Substitutions in a minibinder against the toxin RelE

The target was the bacterial addiction module toxin RelE.

Target sequence: MKPIKFVATALDDLREFPLVVRRECGYQLDRAQHGLEPADWKAMPGVGLGVREIRVRDHTGAFRVIYAAKLADYVYVLHCFQKKSQKTSAADLNLAAKRLAQVVAEIKEGER

Starting minibinder sequence: MSEEERLAEEFAKAAKKLKKDPNNSKLKKKAKKIAKKLGKKLIKRAKRRGEAWEIIEGYLILSLEDIEKGEDLTDNAKLFKSHAKQ

In silico complex, binder last:
């Protein structure tokens, strides 16, 4: 089982999700930690190689968890958010990409 | 063997019995009781360790729903064992 790290505010953002959504996201992240595929996910090559988006919805909307599982021995949760439109906004993609860059820098610093 | 590991083994036994008789309400009650006890211990452990206990909570709640629906619990049992060994 790969350990998990939440980048920046990602865990706080997950905790703000409606309870049913948060529990589903937790379940799918547990599967990801065990090398299983989430029930509903999309590849996010525009953010980075091996980056995926877990897709969850309830009666209040569509929610997303962007994570990376191919950088080191961790699952990195980069960004948790509710979609405001049918496409993931550029702001959310840019935030995920920025947080990925932070993770890559931290990994390289730990390797010295 | 830890109490968490013992409970994970008990859950696995209950899951095998339910696979053969998935609508048995007595077996569902037993499996849920084991899962709740194990899940509470794992959540408490995660809180002590400063880990994201919400992942284990999500896993527990969805496993209780799987039990009630009569789903195949093979993966649920494997993941409980994985958590118990941590």
């Amino acid at each position: 089982m790969k350990p998990i790290k939440f980048v920046a505010t990602a865990l706080d953002d997950l905790r703000e999700f409606p309870l049913v959504v948060r529990r589903e996201c937790g379940y799918q992240l547990d599967r990801a930690q065990h090398g299983l595929e989430p029930a509903d996910w999309k590849a996010m090559p525009g953010v980075g190689l091996g980056v995926r988006e877990i897709r969850v919805r309830d009666h209040t909307g569509a929610f997303r968890v962007i994570y990376a599982a191919k950088l080191a021995d961790y699952v990195y949760v980069l960004h948790c958010f509710q979609k405001k439109s049918q496409k993931t906004s550029a702001a959310d993609l840019n935030l995920a990409a920025k947080r990925l860059a932070q993770v890559v820098a931290e990994i390289k610093e730990g390797e010295r | 063997m830890s109490e968490e590991e013992r409970l994970a083994e008990e859950f696995a036994k209950a899951a095998k019995k339910l696979k053969k008789d998935p609508n048995n309400s007595k077996l569902k009650k037993k499996a849920k009781k084991i899962a709740k006890k194990l899940g509470k211990k794992l959540i408490k452990r995660a809180k002590r360790r400063g880990e994201a206990w919400e992942i284990i909570e999500g896993y527990l709640i969805l496993s209780l729903e799987d039990i009630e629906k009569g789903e195949d619990l093979t993966d649920n049992a494997k993941l409980f064992k994985s958590h118990a060994k941590q």

All structures and binding outcomes here were predicted by a computational model, and none was measured in an experiment.

1. Changing binder Ala52 to Leu had a strongly negative predicted effect relative to the starting design. Ala52 sat in a loop, with its methyl group against the target's Phe6 and Leu11. With leucine there, the model could not place the binder reliably. Leucine suits such hydrophobic neighbors chemically, so its shape may have been the difficulty.

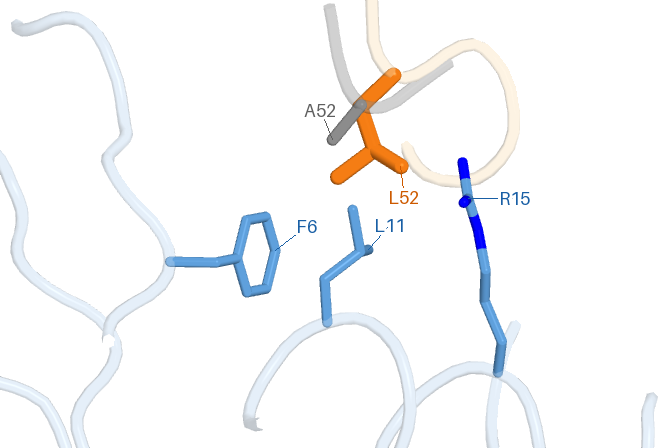
Binder Ala52 to Leu, with the old side chain in gray, the new one in orange, and target Phe6, Leu11 and Arg15 in blue. In every panel, a dashed line is a polar contact in that particular model; a bond that most other predictions lack is treated as absent in the text.

2. The predicted effect of Glu57 to Ala, in the binder's third helix, was also strongly negative. The glutamate had formed salt bridges with target Arg22 and Arg23 while resting against the latter. The variant had no dependable binding position, plausibly because alanine offered nothing to pair with those adjacent positive charges.

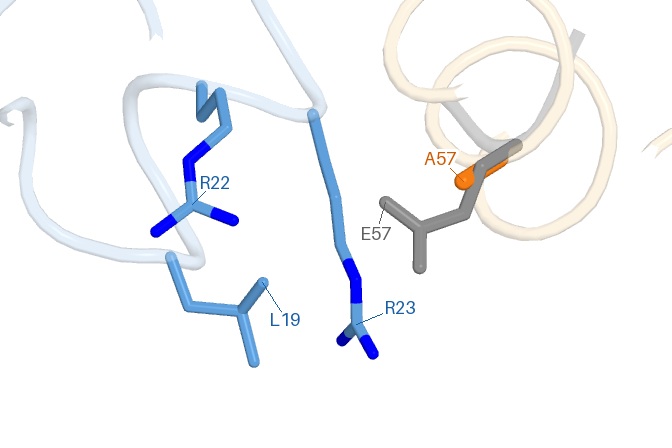
Binder Glu57 to Ala, with target Leu19, Arg22 and Arg23.

3. In the same binder helix, Glu54 to Met produced a large negative predicted effect. Glu54 had lain against target Arg15 and Arg22 and made a salt bridge with Arg15. Methionine is long and flexible but uncharged, so losing that ion pair may be why the modelled complex became uncertain.

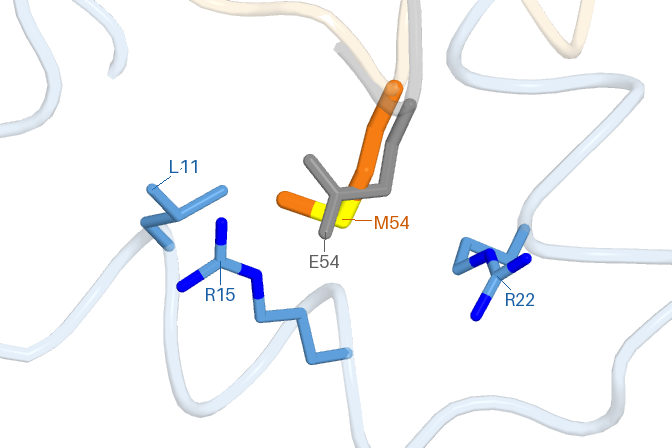
Binder Glu54 to Met, overlaid on the earlier design's pose, with target Leu11, Arg15 and Arg22.

4. For Ser82 to Glu, in the binder's fourth helix, the predicted effect was negative, leaving the starting sequence as the best design so far. Serine had touched target His34 and hydrogen bonded to it. A longer, charged side chain may not have fitted that close pairing, though the variant's placement was too doubtful to confirm this.

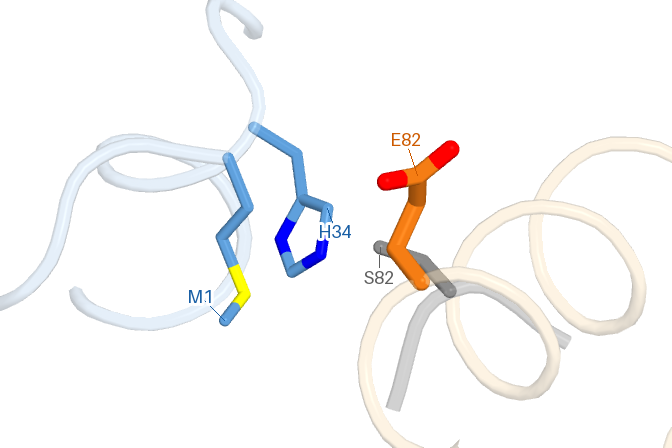
Binder Ser82 to Glu, with target Met1 and His34.

5. Tyr59 to Leu, in the binder's third helix, had a strongly positive predicted effect, and this variant became the best design so far. Tyrosine had contacted target Tyr27 and Asp30, whereas leucine touched only Tyr27. Elsewhere, binder Asp66 gained a hydrogen bond to target Tyr27, and binder Asp75 gained a salt bridge with target Arg31 and contact with Leu36. Binder Ile55 lost contact with target Ile4 and Phe6. Removing the bulky ring probably let the helices settle differently, bringing other side chains within reach of partners.

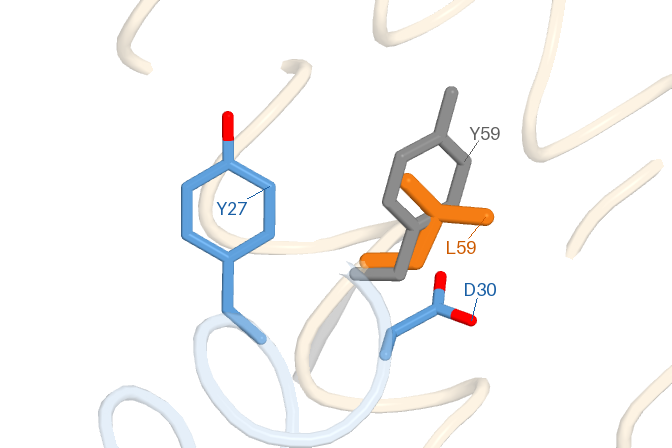
Binder Tyr59 to Leu, with target Tyr27 and Asp30.

6. With Leu59 carried forward, Ile61 to Leu in the same binder helix was strongly negative in its predicted effect. Isoleucine had leaned on target Arg23, and the variant could not be docked with confidence. These side chains are equal in size and differ in branching, and the contacts did not explain so large a penalty.

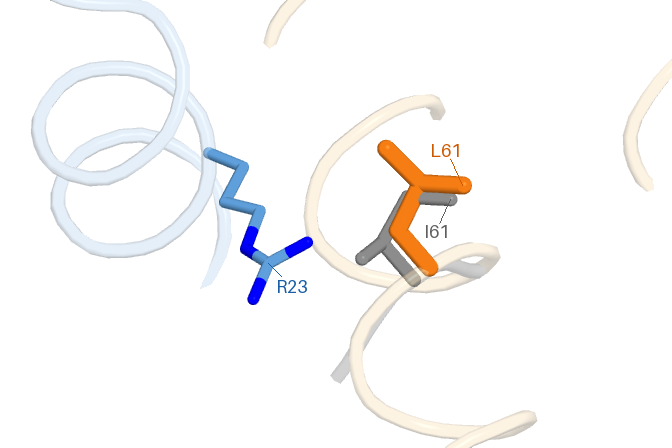
Binder Ile61 to Leu, with target Arg23.

7. Binder Ile61 to Tyr gave a positive predicted effect and joined Leu59 in the best design so far. Tyrosine lay against target Arg23, just as isoleucine had, so no new partner accounted for the gain. An aromatic ring can interact favorably with arginine's flat, charged end in a way that neither isoleucine nor leucine can, which is one possible reason.

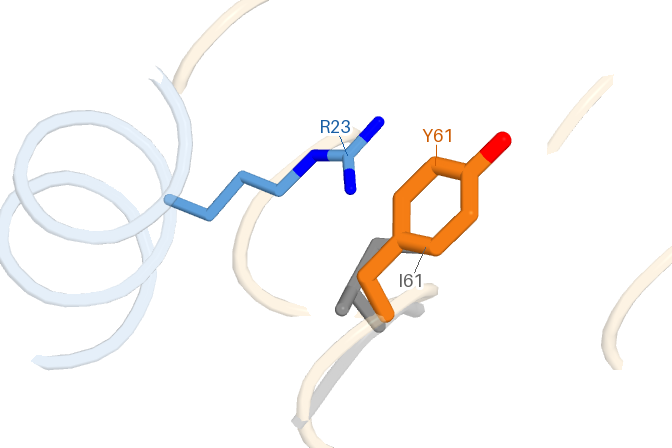
Binder Ile61 to Tyr, with target Arg23.

8. Asp75 to Lys reversed a charge in the binder's fourth helix, and the predicted effect was negative. Aspartate had formed a salt bridge with target Arg31 and touched Leu36. Lysine instead put a positive charge near that arginine, presumably turning attraction into repulsion. Binder Leu79 also came away from target Asp30.

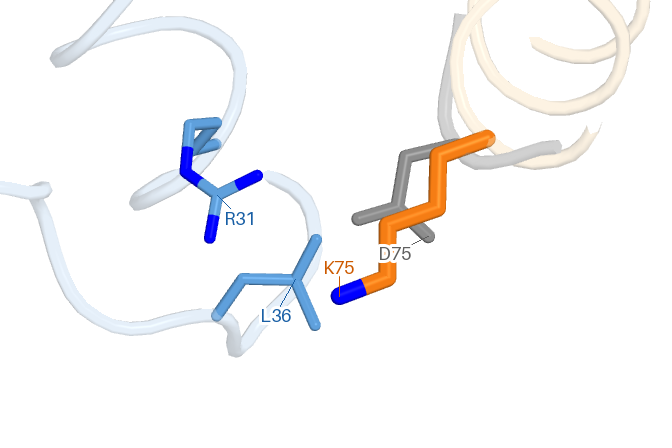
Binder Asp75 to Lys, with target Arg31 and Leu36.

9. Further along that binder helix, His83 to Arg had an essentially neutral predicted effect and was not kept. Histidine had touched target Met1 and Asp30, with a hydrogen bond to Asp30. Arginine retained the Met1 contact, made a salt bridge with Asp30 and hydrogen bonded to target Gln33, while binder Ile55 regained target Ile4 and Phe6. The cost of ordering and desolvating a long, charged side chain may have offset these additions.

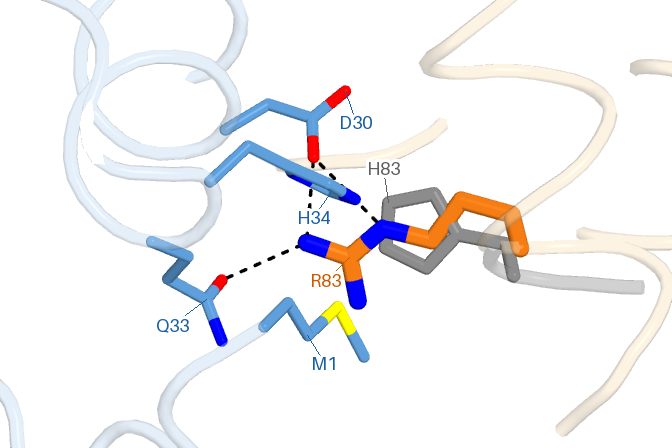
Binder His83 to Arg, with target Met1, Asp30, Gln33 and His34.

10. Binder Glu57 to Trp had a large negative predicted effect. Tryptophan spread across target Leu19, Arg22 and Arg23, but the glutamate's salt bridges were gone, and binder Leu62 no longer reached Arg23. Broader surface coverage apparently could not make up for the missing charge.

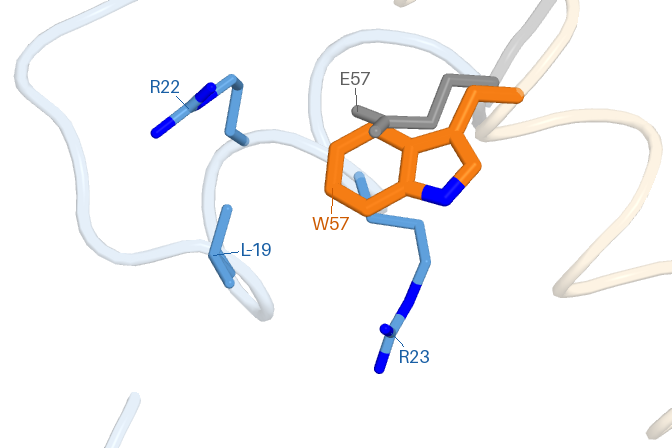
Binder Glu57 to Trp, with target Leu19, Arg22 and Arg23.

11. Back in the binder loop, the predicted effect of Ala52 to Met was strongly negative. Methionine touched target Phe6 and Leu11, as alanine had, and binder Ile55 gained contact with target Gly26. Those contacts did not explain the loss. Like leucine, methionine carries its bulk farther from the backbone, which may have been awkward here.

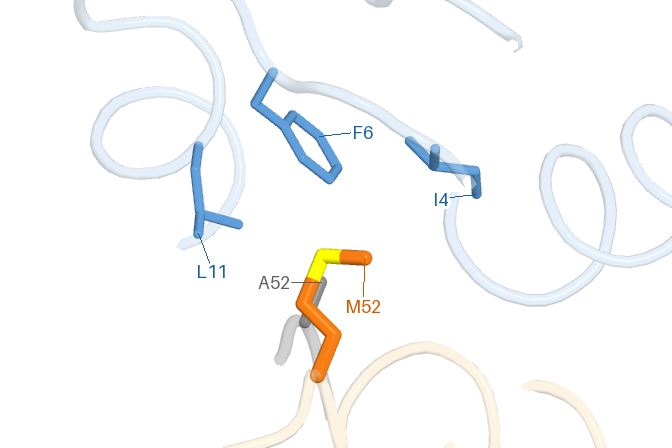
Binder Ala52 to Met, with target Ile4, Phe6 and Leu11.

12. Changing binder Glu57 to Leu led to a strongly negative predicted effect. Leucine stayed against target Arg23 but could not form salt bridges. Contacts also disappeared between binder Ala52 and target Leu11, binder Leu62 and target Arg23, and binder Asp75 and target Leu36, although binder Ile55 picked up target Ile4. Such scattered losses suggested that the glutamate helped position the whole binder.

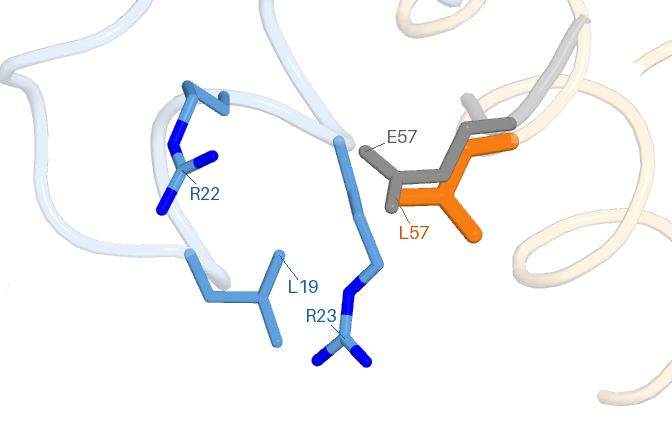
Binder Glu57 to Leu, with target Leu19, Arg22 and Arg23.

13. Binder Ala52 to Ile was about neutral in its predicted effect, so alanine stayed. Isoleucine touched target Ile4 and Phe6 where alanine had touched Phe6 and Leu11, and binder Ile55 gained target Ile4 and Gly26. Size alone therefore could not explain the leucine and methionine results. Branching close to the backbone may have directed isoleucine's bulk toward available space.

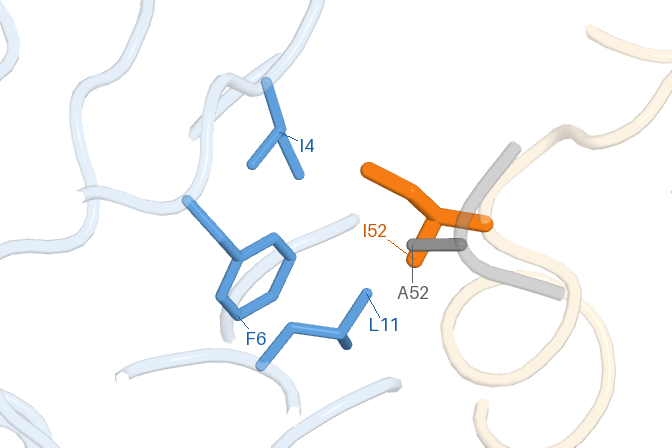
Binder Ala52 to Ile, with target Ile4, Phe6 and Leu11.

14. With Ile55 to Ser, in the binder's third helix, the predicted effect was strongly negative. In the best design so far, Ile55 rested on target Leu29 and Asp30. Serine kept Asp30 and hydrogen bonded to target Gln33, but lost Leu29. Binder Glu54 gained contact with target Leu14, while target Asp30 gained binder Leu59 and lost its packing with binder Leu79 and His83. The new hydrogen bond was probably poor compensation for hydrophobic bulk.

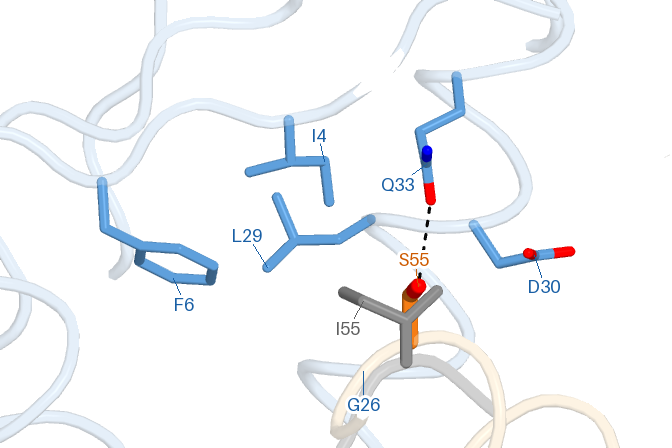
Binder Ile55 to Ser, with target Ile4, Phe6, Gly26, Leu29, Asp30 and Gln33.

15. The binder substitution Glu57 to Phe carried a large negative predicted effect. The ring lay on target Leu19 and Arg23 in place of the salt bridges, and binder Tyr61 gained a hydrogen bond to Arg23. Binder Ala52, Leu62 and Asp75 lost the same contacts as with leucine at this position. Small, aliphatic and aromatic replacements had all fared badly, pointing to the negative charge as the feature that mattered.

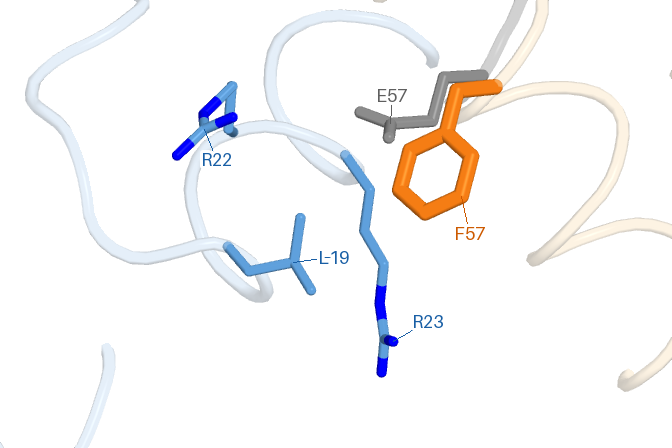
Binder Glu57 to Phe, with target Leu19, Arg22 and Arg23.

16. Leu79 to Ser, in the binder's fourth helix, had a positive predicted effect and was kept. Leucine had sat against target Asp30, Arg31 and His34, whereas serine hydrogen bonded to Asp30. Binder Ser82 gained contact with target Met1, while binder Leu59 and His83 lost their packing against target Tyr27 and Asp30, respectively. A small hydroxyl-bearing side chain likely suited this polar patch better than a hydrophobic one.

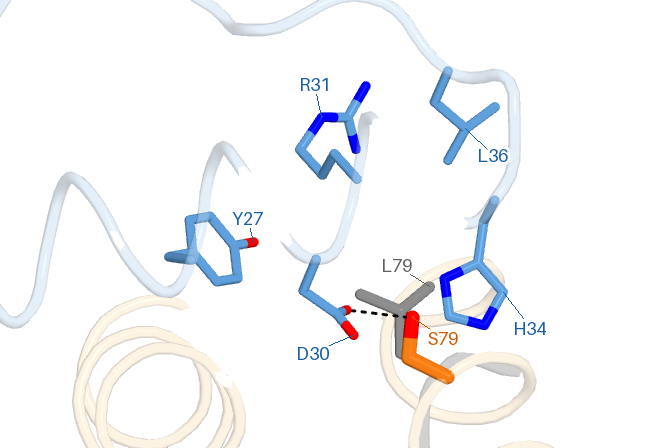
Binder Leu79 to Ser, with target Tyr27, Asp30, Arg31, His34 and Leu36.

The best design overall combined Tyr59 to Leu, Ile61 to Tyr and Leu79 to Ser. It ranked far above the starting design in predicted binding, and its interface was modelled with confidence.

Final sequence: MSEEERLAEEFAKAAKKLKKDPNNSKLKKKAKKIAKKLGKKLIKRAKRRGEAWEIIEGLLYLSLEDIEKGEDLTDNAKSFKSHAKQ

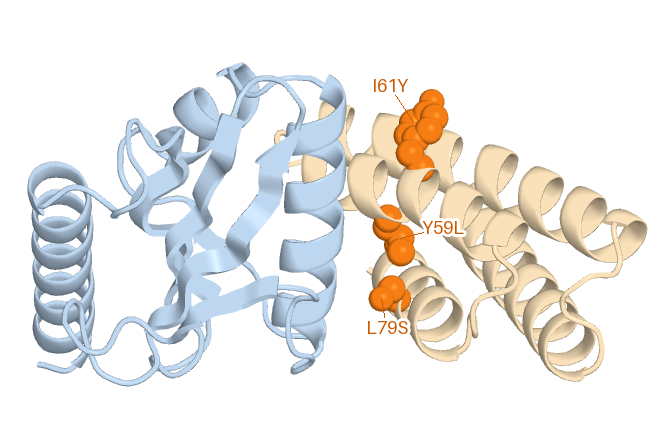
The whole final complex, with the target in pale blue, the binder in pale orange and the side chains that differ from the start as orange spheres.

Against this face of RelE, the predictions favored acidic binder residues opposite the target's arginines: Glu54 for Arg15, Glu57 for Arg22 and Arg23, and Asp75 for Arg31. They also favored hydrophobic Ile55 against target Leu29, aromatic Tyr61 against target Arg23, and leucine over the bulkier tyrosine at binder position 59. At binder position 52, beside target Phe6, alanine and isoleucine did about equally well.

The binder's fourth helix did best with polar side chains facing the target's polar patch: Ser79 toward Asp30, Ser82 toward His34, and histidine or arginine at position 83 toward Asp30. Binder Leu62 and Asp66 contacted target Tyr27, and binder Gln86 touched target Met1, but those positions were never varied.

The predictions argued against removing or reversing the paired negative charges, even in exchange for a large ring. They also disfavored leucine or methionine at binder position 52, serine at 55, leucine at 61 and glutamate at 82. Overall, they favored side chains that matched the local charge, polarity and shape over those that simply touched more of the target.